A tryptophan paired with a leucine sits amid a long, largely hydrophobic helical surface on the target, the flagellar protein FliT from Oryzomicrobium. The starting binder was a three-helix miniprotein of 68 residues. All structures and binding effects described here were computed, and none was measured.

Target sequence: MSITATGSSDPYEAFLSCSEEMFAAAVKQEWDTLTTLMEQRSQWESEIRRLRALDGPRQPLSPRQQEIFRRVLDLDREVQERVGPWLTHAGKLLKSWGALPS

Starting binder: SSFVIQIILLIILELLKIIHEPGGSKREKKEIIKSALEILEELREEGENPELVEEATEIVESVEEKLD

Here is the predicted structure of the unmutated complex.
């Protein structure tokens, strides 16, 4: 759904596409790319919230929109599962450096 | 949620970058660490992803100890 003048599906598709790119970045261990994509996706999420607020009474999600959120939840879970082990390895690197920078 | 993960990634990635910088100011590194701990405390109070937040906090605290 584009910003204010048209139907609700375009920002939902962008939200999904961004989520798929986030998963790909996590698989490739491109963590800086992942944070950029998360920020970009947050903008689409905000656009979705804005459009839904403009509708007045809460409208049910279409079947496609429900599928999108279901898929995004799955992708987010996959990303989370990859972040934990990376955080542990990054922590070991940070903890292994000397007491004071030289 | 993805917000918590994003913040944790940003904090840890920044630490990885600045800890390796040999010419970086110790004062500036301490200020970054202090800010990171304040942000992590806010995330801990929100309650989402508590195991990741706790792990990130322990990492940042360990780095703080090595600087002082």
């Amino acid at each position: 759904m584009s910003i204010t003048a048209t139907g609700s599906s375009d920002p939902y598709e962008a939200f999904l596409s961004c989520s798929e790119e986030m998963f790909a970045a996590a698989v490739k261990q491109e963590w800086d790319t992942l944070t950029t994509l998360m920020e970009q996706r947050s903008q689409w999420e905000s656009e979705i919230r804005r459009l839904r607020a403009l509708d007045g009474p809460r409208q049910p999600l279409s079947p496609r929109q429900q599928e999108i959120f279901r898929r995004v939840l799955d992708l987010d879970r996959e990303v989370q599962e990859r972040v934990g082990p990376w955080l542990t390895h990054a922590g070991k690197l940070l903890k292994s450096w000397g007491a004071l920078p030289s | 949620s993805s917000f918590v993960i994003q913040i944790i990634l940003l904090i840890i990635l920044e630490l990885l970058k600045i800890i390796h910088e040999p010419g970086g100011s110790k004062r500036e590194k301490k200020e970054i660490i202090k800010s990171a701990l304040e942000i992590l405390e806010e995330l801990r109070e929100e309650g989402e992803n508590p195991e990741l937040v706790e792990e990130a906090t322990e990492i940042v605290e360990s780095v703080e100890e090595k600087l002082d």

The binder's first helix ran from target Met38, past Trp31, Trp86 and Leu87, to Leu94 and Trp97. Its third helix lay along target Leu87 to Lys95. Each candidate carried mutations in the binder and was compared with the current lead, initially this starting design.

## Candidate 1

Mutating serine 62 to glycine was predicted to impair binding. The serine, in the third helix, had rested against target Lys95, whereas glycine made no lasting contact. Glycine's flexibility may also have weakened the helix.

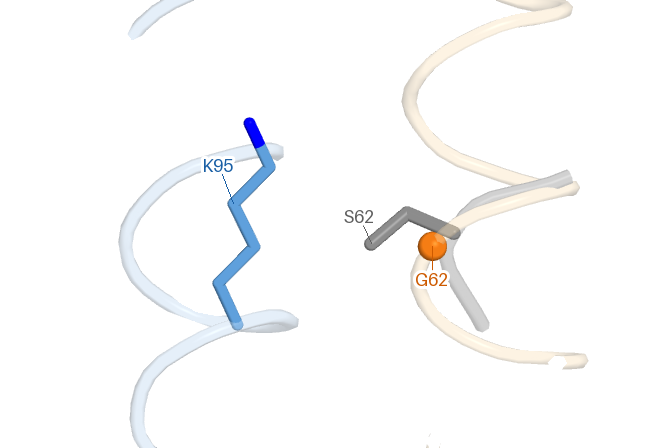
Serine 62 to glycine beside target Lys95, with the old side chain in gray, the new in orange and target residues in blue. In every panel, a dashed line is a polar contact in that particular model; the text counts only contacts that most of the models share.

## Candidate 2

Isoleucine 8 to leucine, isoleucine 12 to valine, lysine 26 to serine and isoleucine 59 to leucine together ranked far lower. No reliable binding pose emerged. All three isoleucines had touched target Leu87, so disturbed packing there was plausible, though no single mutation could be blamed.

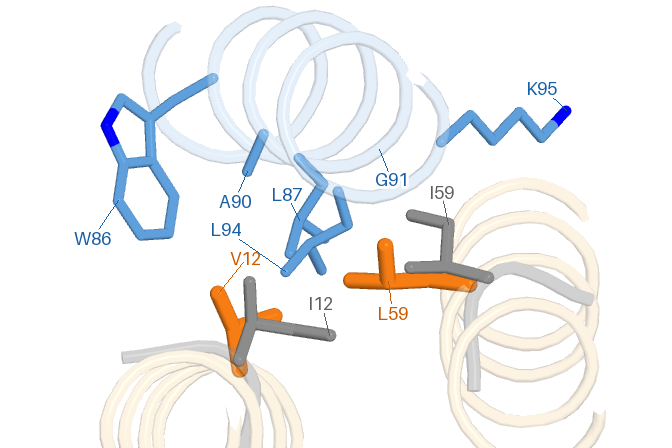
Isoleucine 59 to leucine and isoleucine 12 to valine, near target Trp86, Leu87 and Leu94.

## Candidate 3

Glutamate 58 to alanine left predicted binding about the same. Neither side chain at this third-helix position engaged the target consistently. The current lead was kept.

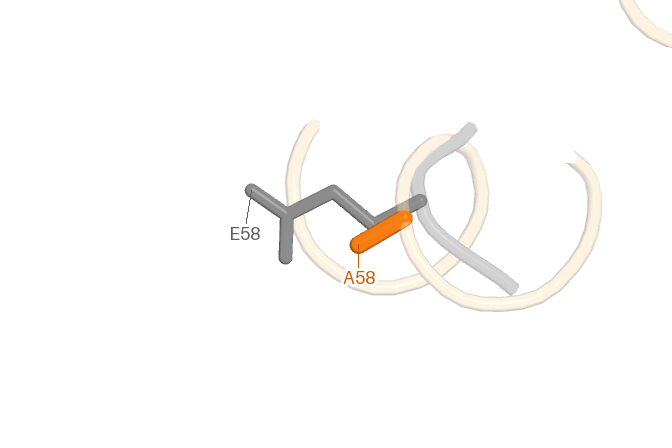
Glutamate 58 to alanine, with no target residue near enough to draw.

## Candidate 4

Serine 1 to threonine, isoleucine 8 to phenylalanine, leucine 9 to isoleucine and serine 62 to glutamine underperformed badly in silico. The complex could not be modelled with confidence. Binder Ile8 and Leu9 had covered target Leu87, Trp31 and Trp86, where altered side-chain shapes may have fitted poorly.

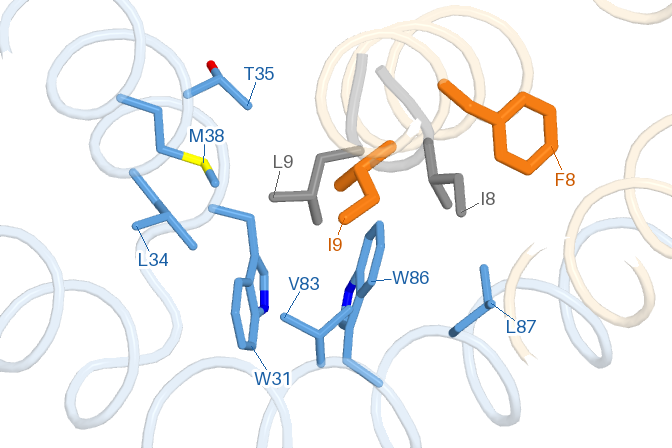
Leucine 9 to isoleucine and isoleucine 8 to phenylalanine, overlaid on the earlier pose near target Trp31, Trp86 and Leu87.

## Candidate 5

Changing leucine 10 to lysine was predicted to improve binding. The lysine kept this first-helix position's contact with target Thr35 and added a salt bridge to Glu39. A long carbon chain ending in a positive charge seemed well suited to this acidic edge. This became the current lead.

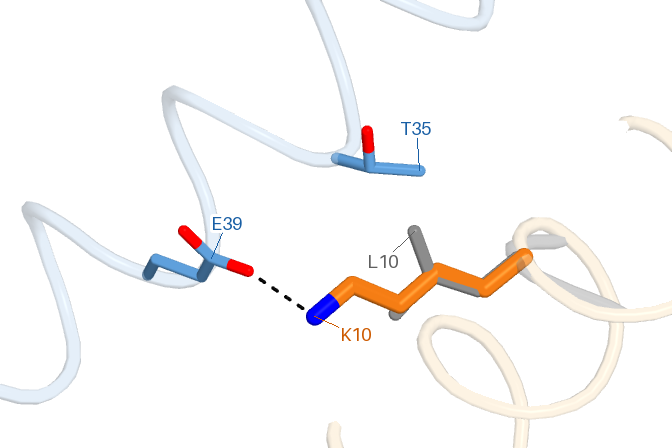
Leucine 10 to lysine, with target Thr35 and Glu39.

## Candidate 6

Isoleucine 5 to threonine, leucine 13 to asparagine, glutamate 55 to methionine and glutamate 58 to tyrosine were jointly computed to be very unfavorable. No dependable pose was found. Binder Ile5 and Leu13 had provided nonpolar cover for target Val83, Trp31 and Trp86, which polar replacements probably could not. The set also removed Glu55's hydrogen bond to target Thr88 and a salt bridge that Glu58 now made with target Lys95.

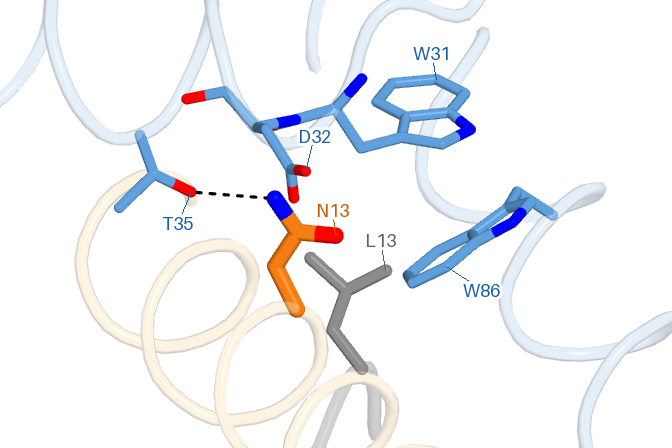
Leucine 13 to asparagine, near target Trp31, Asp32 and Trp86.

## Candidate 7

Glutamine 6 to aspartate was expected to reduce affinity. The aspartate still touched target Met38 but brought a negative charge close to Glu39, and repulsion was the likely cost.

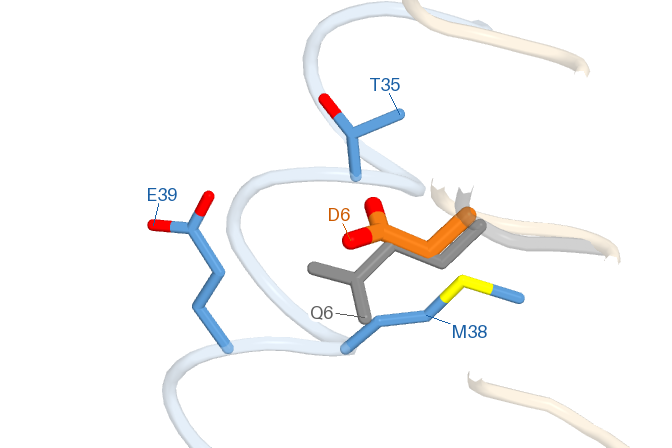
Glutamine 6 to aspartate, beside target Met38 and Glu39.

## Candidate 8

The combination of isoleucine 5 to alanine, leucine 15 to tyrosine, isoleucine 19 to valine and lysine 66 to aspartate ranked much lower. Its placement on the target was uncertain. The original residues had contacted both ends of the site, from target Met38 to Trp97, so several losses may have compounded.

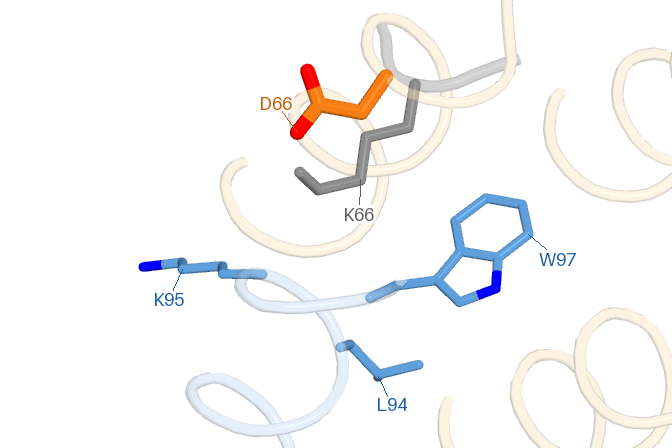
Lysine 66 to aspartate, overlaid on the earlier pose near target Lys95 and Trp97.

## Candidate 9

Isoleucine 5 to glutamate, leucine 52 to isoleucine, isoleucine 59 to tryptophan and lysine 66 to arginine were predicted to impair binding severely. The model settled on no trustworthy arrangement. A charge beside target Met38 and Val83, or a bulky ring against Leu87 and Gly91, could each have contributed.

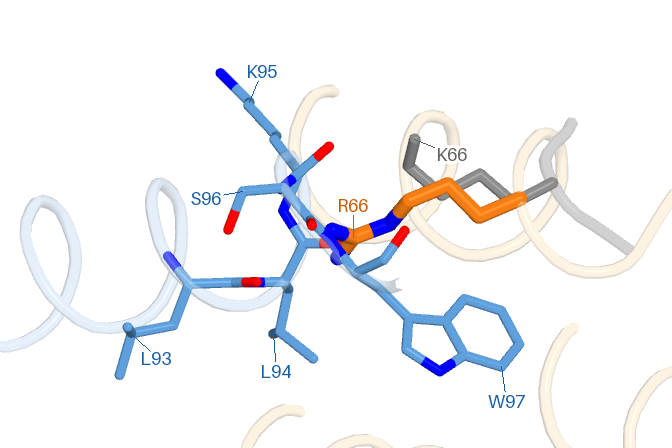
Lysine 66 to arginine, overlaid on the earlier pose near target Leu94, Lys95 and Trp97.

## Candidate 10

With glutamate 55 to proline, expected affinity hardly moved. Proline lost the hydrogen bond to target Thr88 and only grazed Leu87. Binder Glu51 gained a hydrogen bond to target Gln80 and binder Ala56 met target Leu87, perhaps compensating. The mutation was not retained.

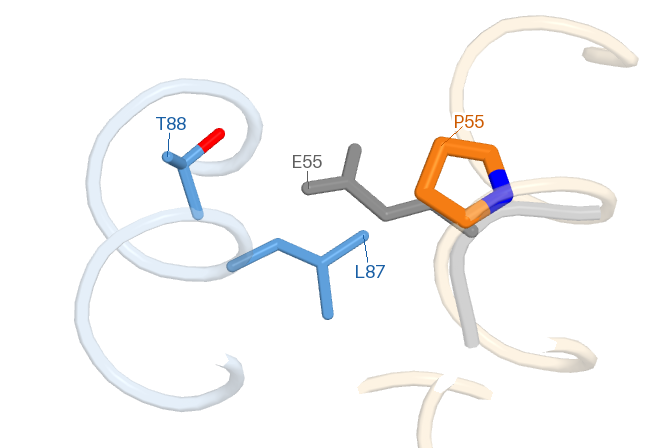
Glutamate 55 to proline, with target Leu87 and Thr88.

## Candidate 11

Isoleucine 19 to leucine performed on a par with the current lead in silico. Both isomers lay against target Leu94 and Trp97, suggesting that this end of the first helix accepted either shape. Isoleucine stayed.

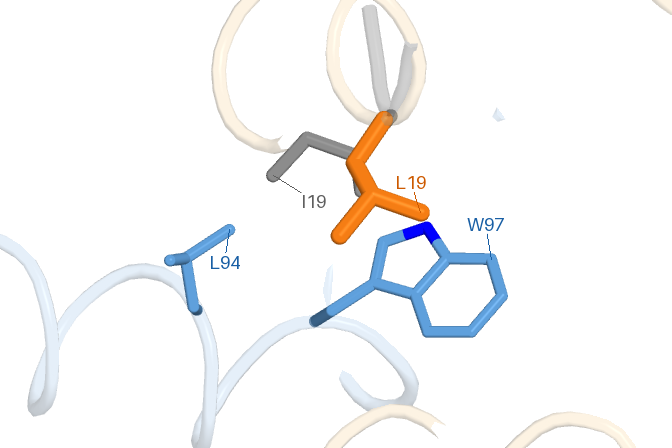
Isoleucine 19 to leucine, against target Leu94 and Trp97.

## Candidate 12

Glutamine 6 to leucine was expected to enhance affinity. Leucine kept target Met38 and reached Leu34, a nonpolar pair that likely preferred a hydrocarbon to an amide. Binder Ile5 traded target Met38 for Leu87, and binder Leu9 gained target Val83 and Leu87. Although binder Ser2 lost its hydrogen bond to target Arg41, this became the current lead.

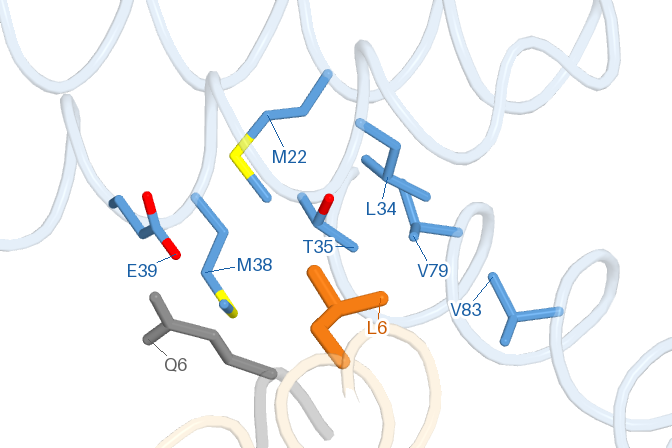
Glutamine 6 to leucine, near target Leu34, Met38 and Val83.

## Candidate 13

Phenylalanine 3 to tyrosine, leucine 6 to alanine, leucine 13 to glutamine and lysine 66 to valine were computed to be strongly unfavorable together. The binder shifted, and contacts thinned at every mutated position. Position 3 left target Met22, Asp76 and Gln80, position 6 exchanged Leu34 and Met38 for Thr35, position 13 kept only Trp86, and position 66 only Gly98.

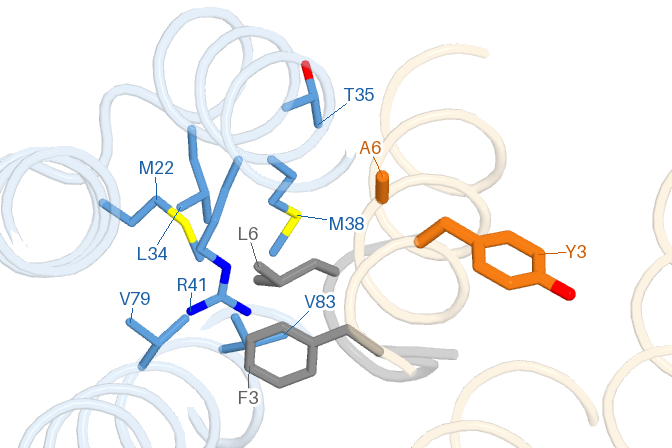
Leucine 6 to alanine and phenylalanine 3 to tyrosine, near target Met22, Leu34 and Met38.

## Candidate 14

On its own, lysine 66 to valine ranked lower. Valine still touched target Trp97 and Gly98 but could not donate lysine's hydrogen bonds to the backbone of Leu100 and Pro101. That loss at the end of the third helix probably mattered in this pose.

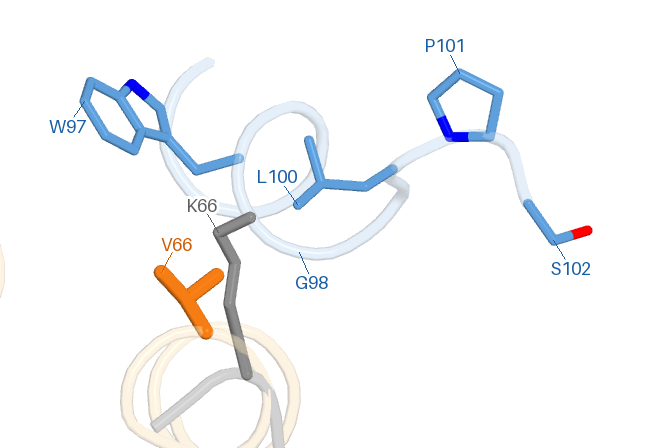
Lysine 66 to valine, beside target Trp97, Gly98, Leu100 and Pro101.

## Candidate 15

Isoleucine 5 to leucine was expected to reduce affinity sharply. Leucine held target Val83 and gained Met38 but let go of Gln80 and Leu87. Binder Leu6 also lost target Leu34, and binder Leu9 lost target Trp31 and Leu87. Moving one branch point apparently unsettled the neighboring packing, despite a restored hydrogen bond to target Arg41.

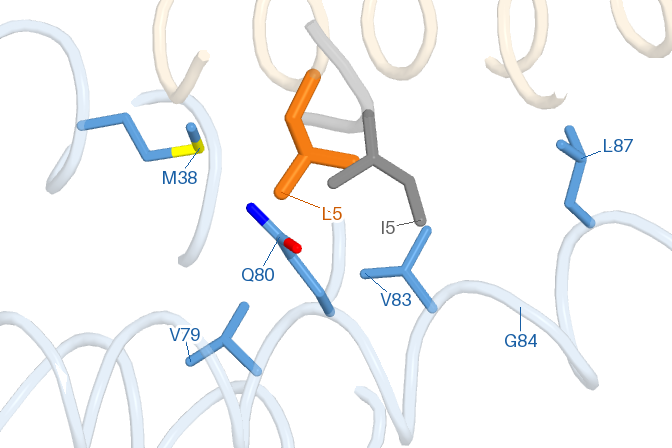
Isoleucine 5 to leucine, among target Met38, Gln80, Val83 and Leu87.

## Candidate 16

Isoleucine 8 to methionine, leucine 15 to methionine, isoleucine 19 to tryptophan and isoleucine 59 to leucine underperformed by a wide margin in silico. No convincing pose remained. Three of these positions had converged on target Leu94, hinting that hydrophobicity without the matching shape was insufficient.

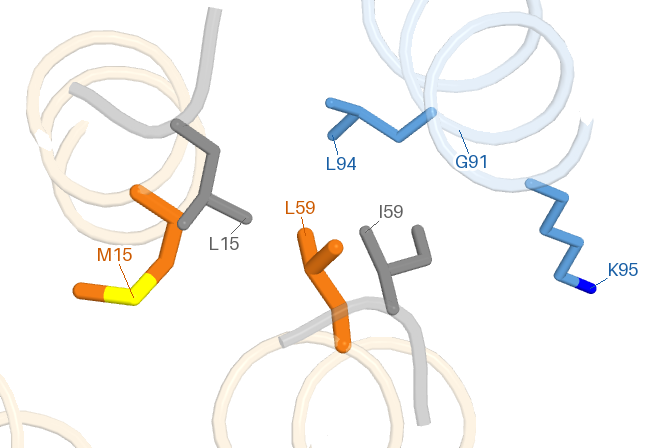
Isoleucine 59 to leucine and leucine 15 to methionine, near target Gly91, Leu94 and Lys95.

## Candidate 17

Leucine 9 to isoleucine was predicted to impair binding. Isoleucine retained target Trp31, Thr35, Val83 and Trp86 but lost Leu34 and Leu87. Branching nearer the backbone may have shortened its reach in this pose, and binder Leu6 also slipped off target Leu34.

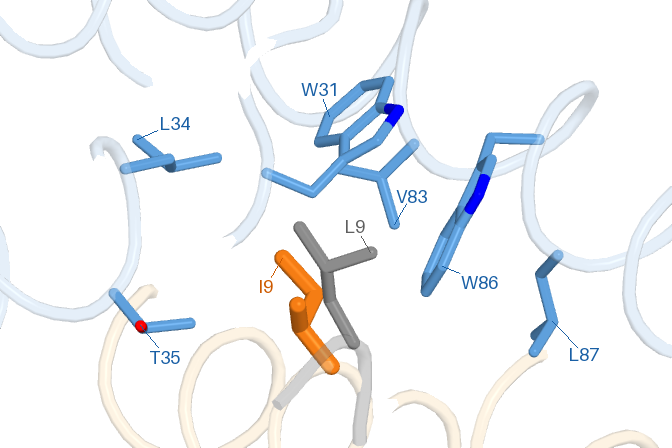
Leucine 9 to isoleucine, among target Trp31, Leu34, Trp86 and Leu87.

## Candidate 18

Isoleucine 12 to valine ranked about level with the current lead. The smaller side chain lost target Leu94 but kept Trp86 and Leu87, while binder Lys66 gained a hydrogen bond to the backbone of target Trp97. The mutation was not carried forward.

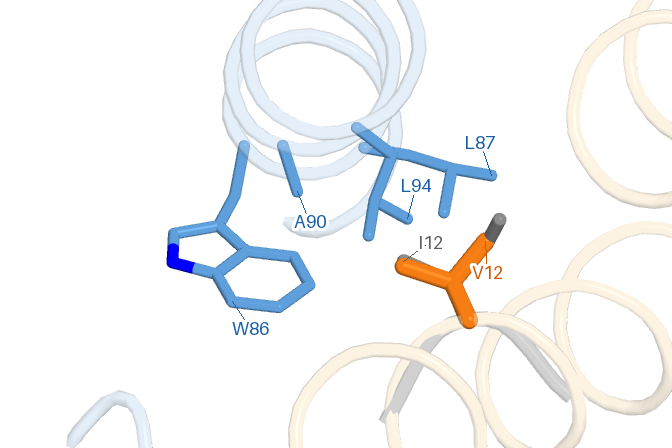
Isoleucine 12 to valine, with target Trp86, Leu87 and Leu94.

## Candidate 19

Leucine 9 to isoleucine, lysine 29 to leucine, glutamate 55 to glutamine and lysine 66 to valine together outperformed the current lead in silico. The pose shifted. In the second helix, Leu29 met target Trp97, which the lysine had not engaged. Where glutamate had only brushed target Lys95, binder Gln55 lay against target Gly84 and Leu87 and hydrogen-bonded to Thr88 and the Gly84 backbone.

Binder Ile9 again lacked target Leu34 and Leu87, and binder Val66 touched target Gly98 and Ala99. Both mutations had ranked lower alone, so the new contacts or the shift presumably offset their cost, though neither Leu29 nor Gln55 was tested separately. All four were kept.

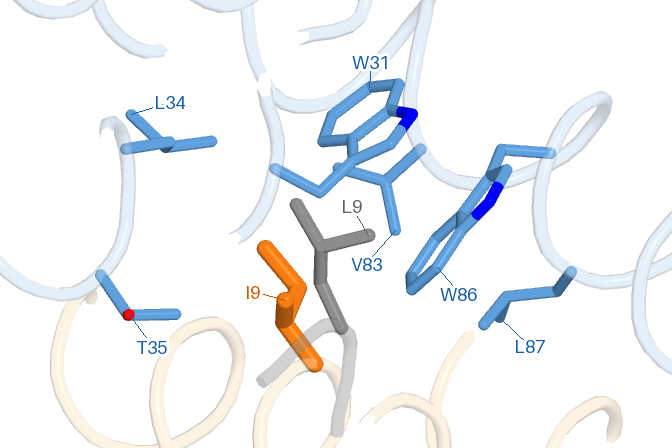
Leucine 9 to isoleucine, near target Trp31, Thr35, Val83 and Trp86.

## What the predictions favor

Candidate 19 was the best design overall, ranking far above the start with a confidently modelled interface. It differed at binder Leu6, Ile9, Lys10, Leu29, Gln55 and Val66.

Final binder: SSFVILIIIKIILELLKIIHEPGGSKRELKEIIKSALEILEELREEGENPELVEQATEIVESVEEVLD

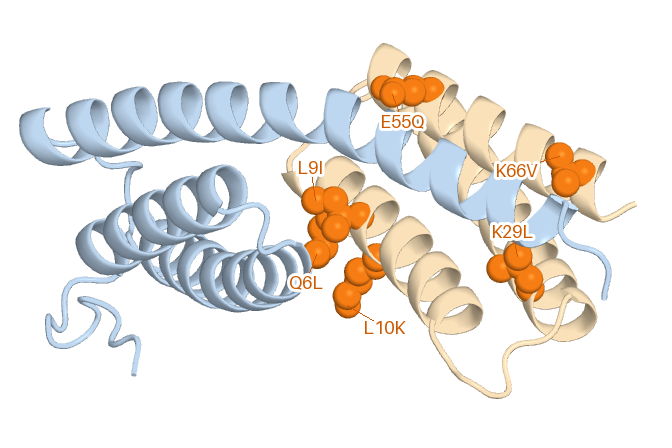
The final complex, with the target in pale blue, the binder in pale orange and the mutated side chains as orange spheres.

The predictions favored an aliphatic stripe along the binder's first helix: positions 5 and 6 at target Met38, positions 8, 9, 12 and 13 around Trp31, Trp86 and Leu87, and positions 15, 16 and 19 toward Leu94 and Trp97. Binder Leu29, Ile59 and Val63 extended that cover. Position 5 preferred isoleucine to leucine, whereas 19 accepted leucine and 12 accepted valine.

At the margins, the predictions favored lysine at binder position 10 facing target Glu39. The best design also placed hydrogen-bonding side chains near target Arg41, Gln80 and Thr88, and binder Lys26 against the backbone of target Gly98 and Leu100.

The computations argued against a negative charge near target Glu39, glycine at binder position 62, and combinations that put polar or bulky residues on the hydrophobic face. Isoleucine at 9 and valine at 66 were computed to be unfavorable alone, and appeared in a better design only alongside Leu29 and Gln55.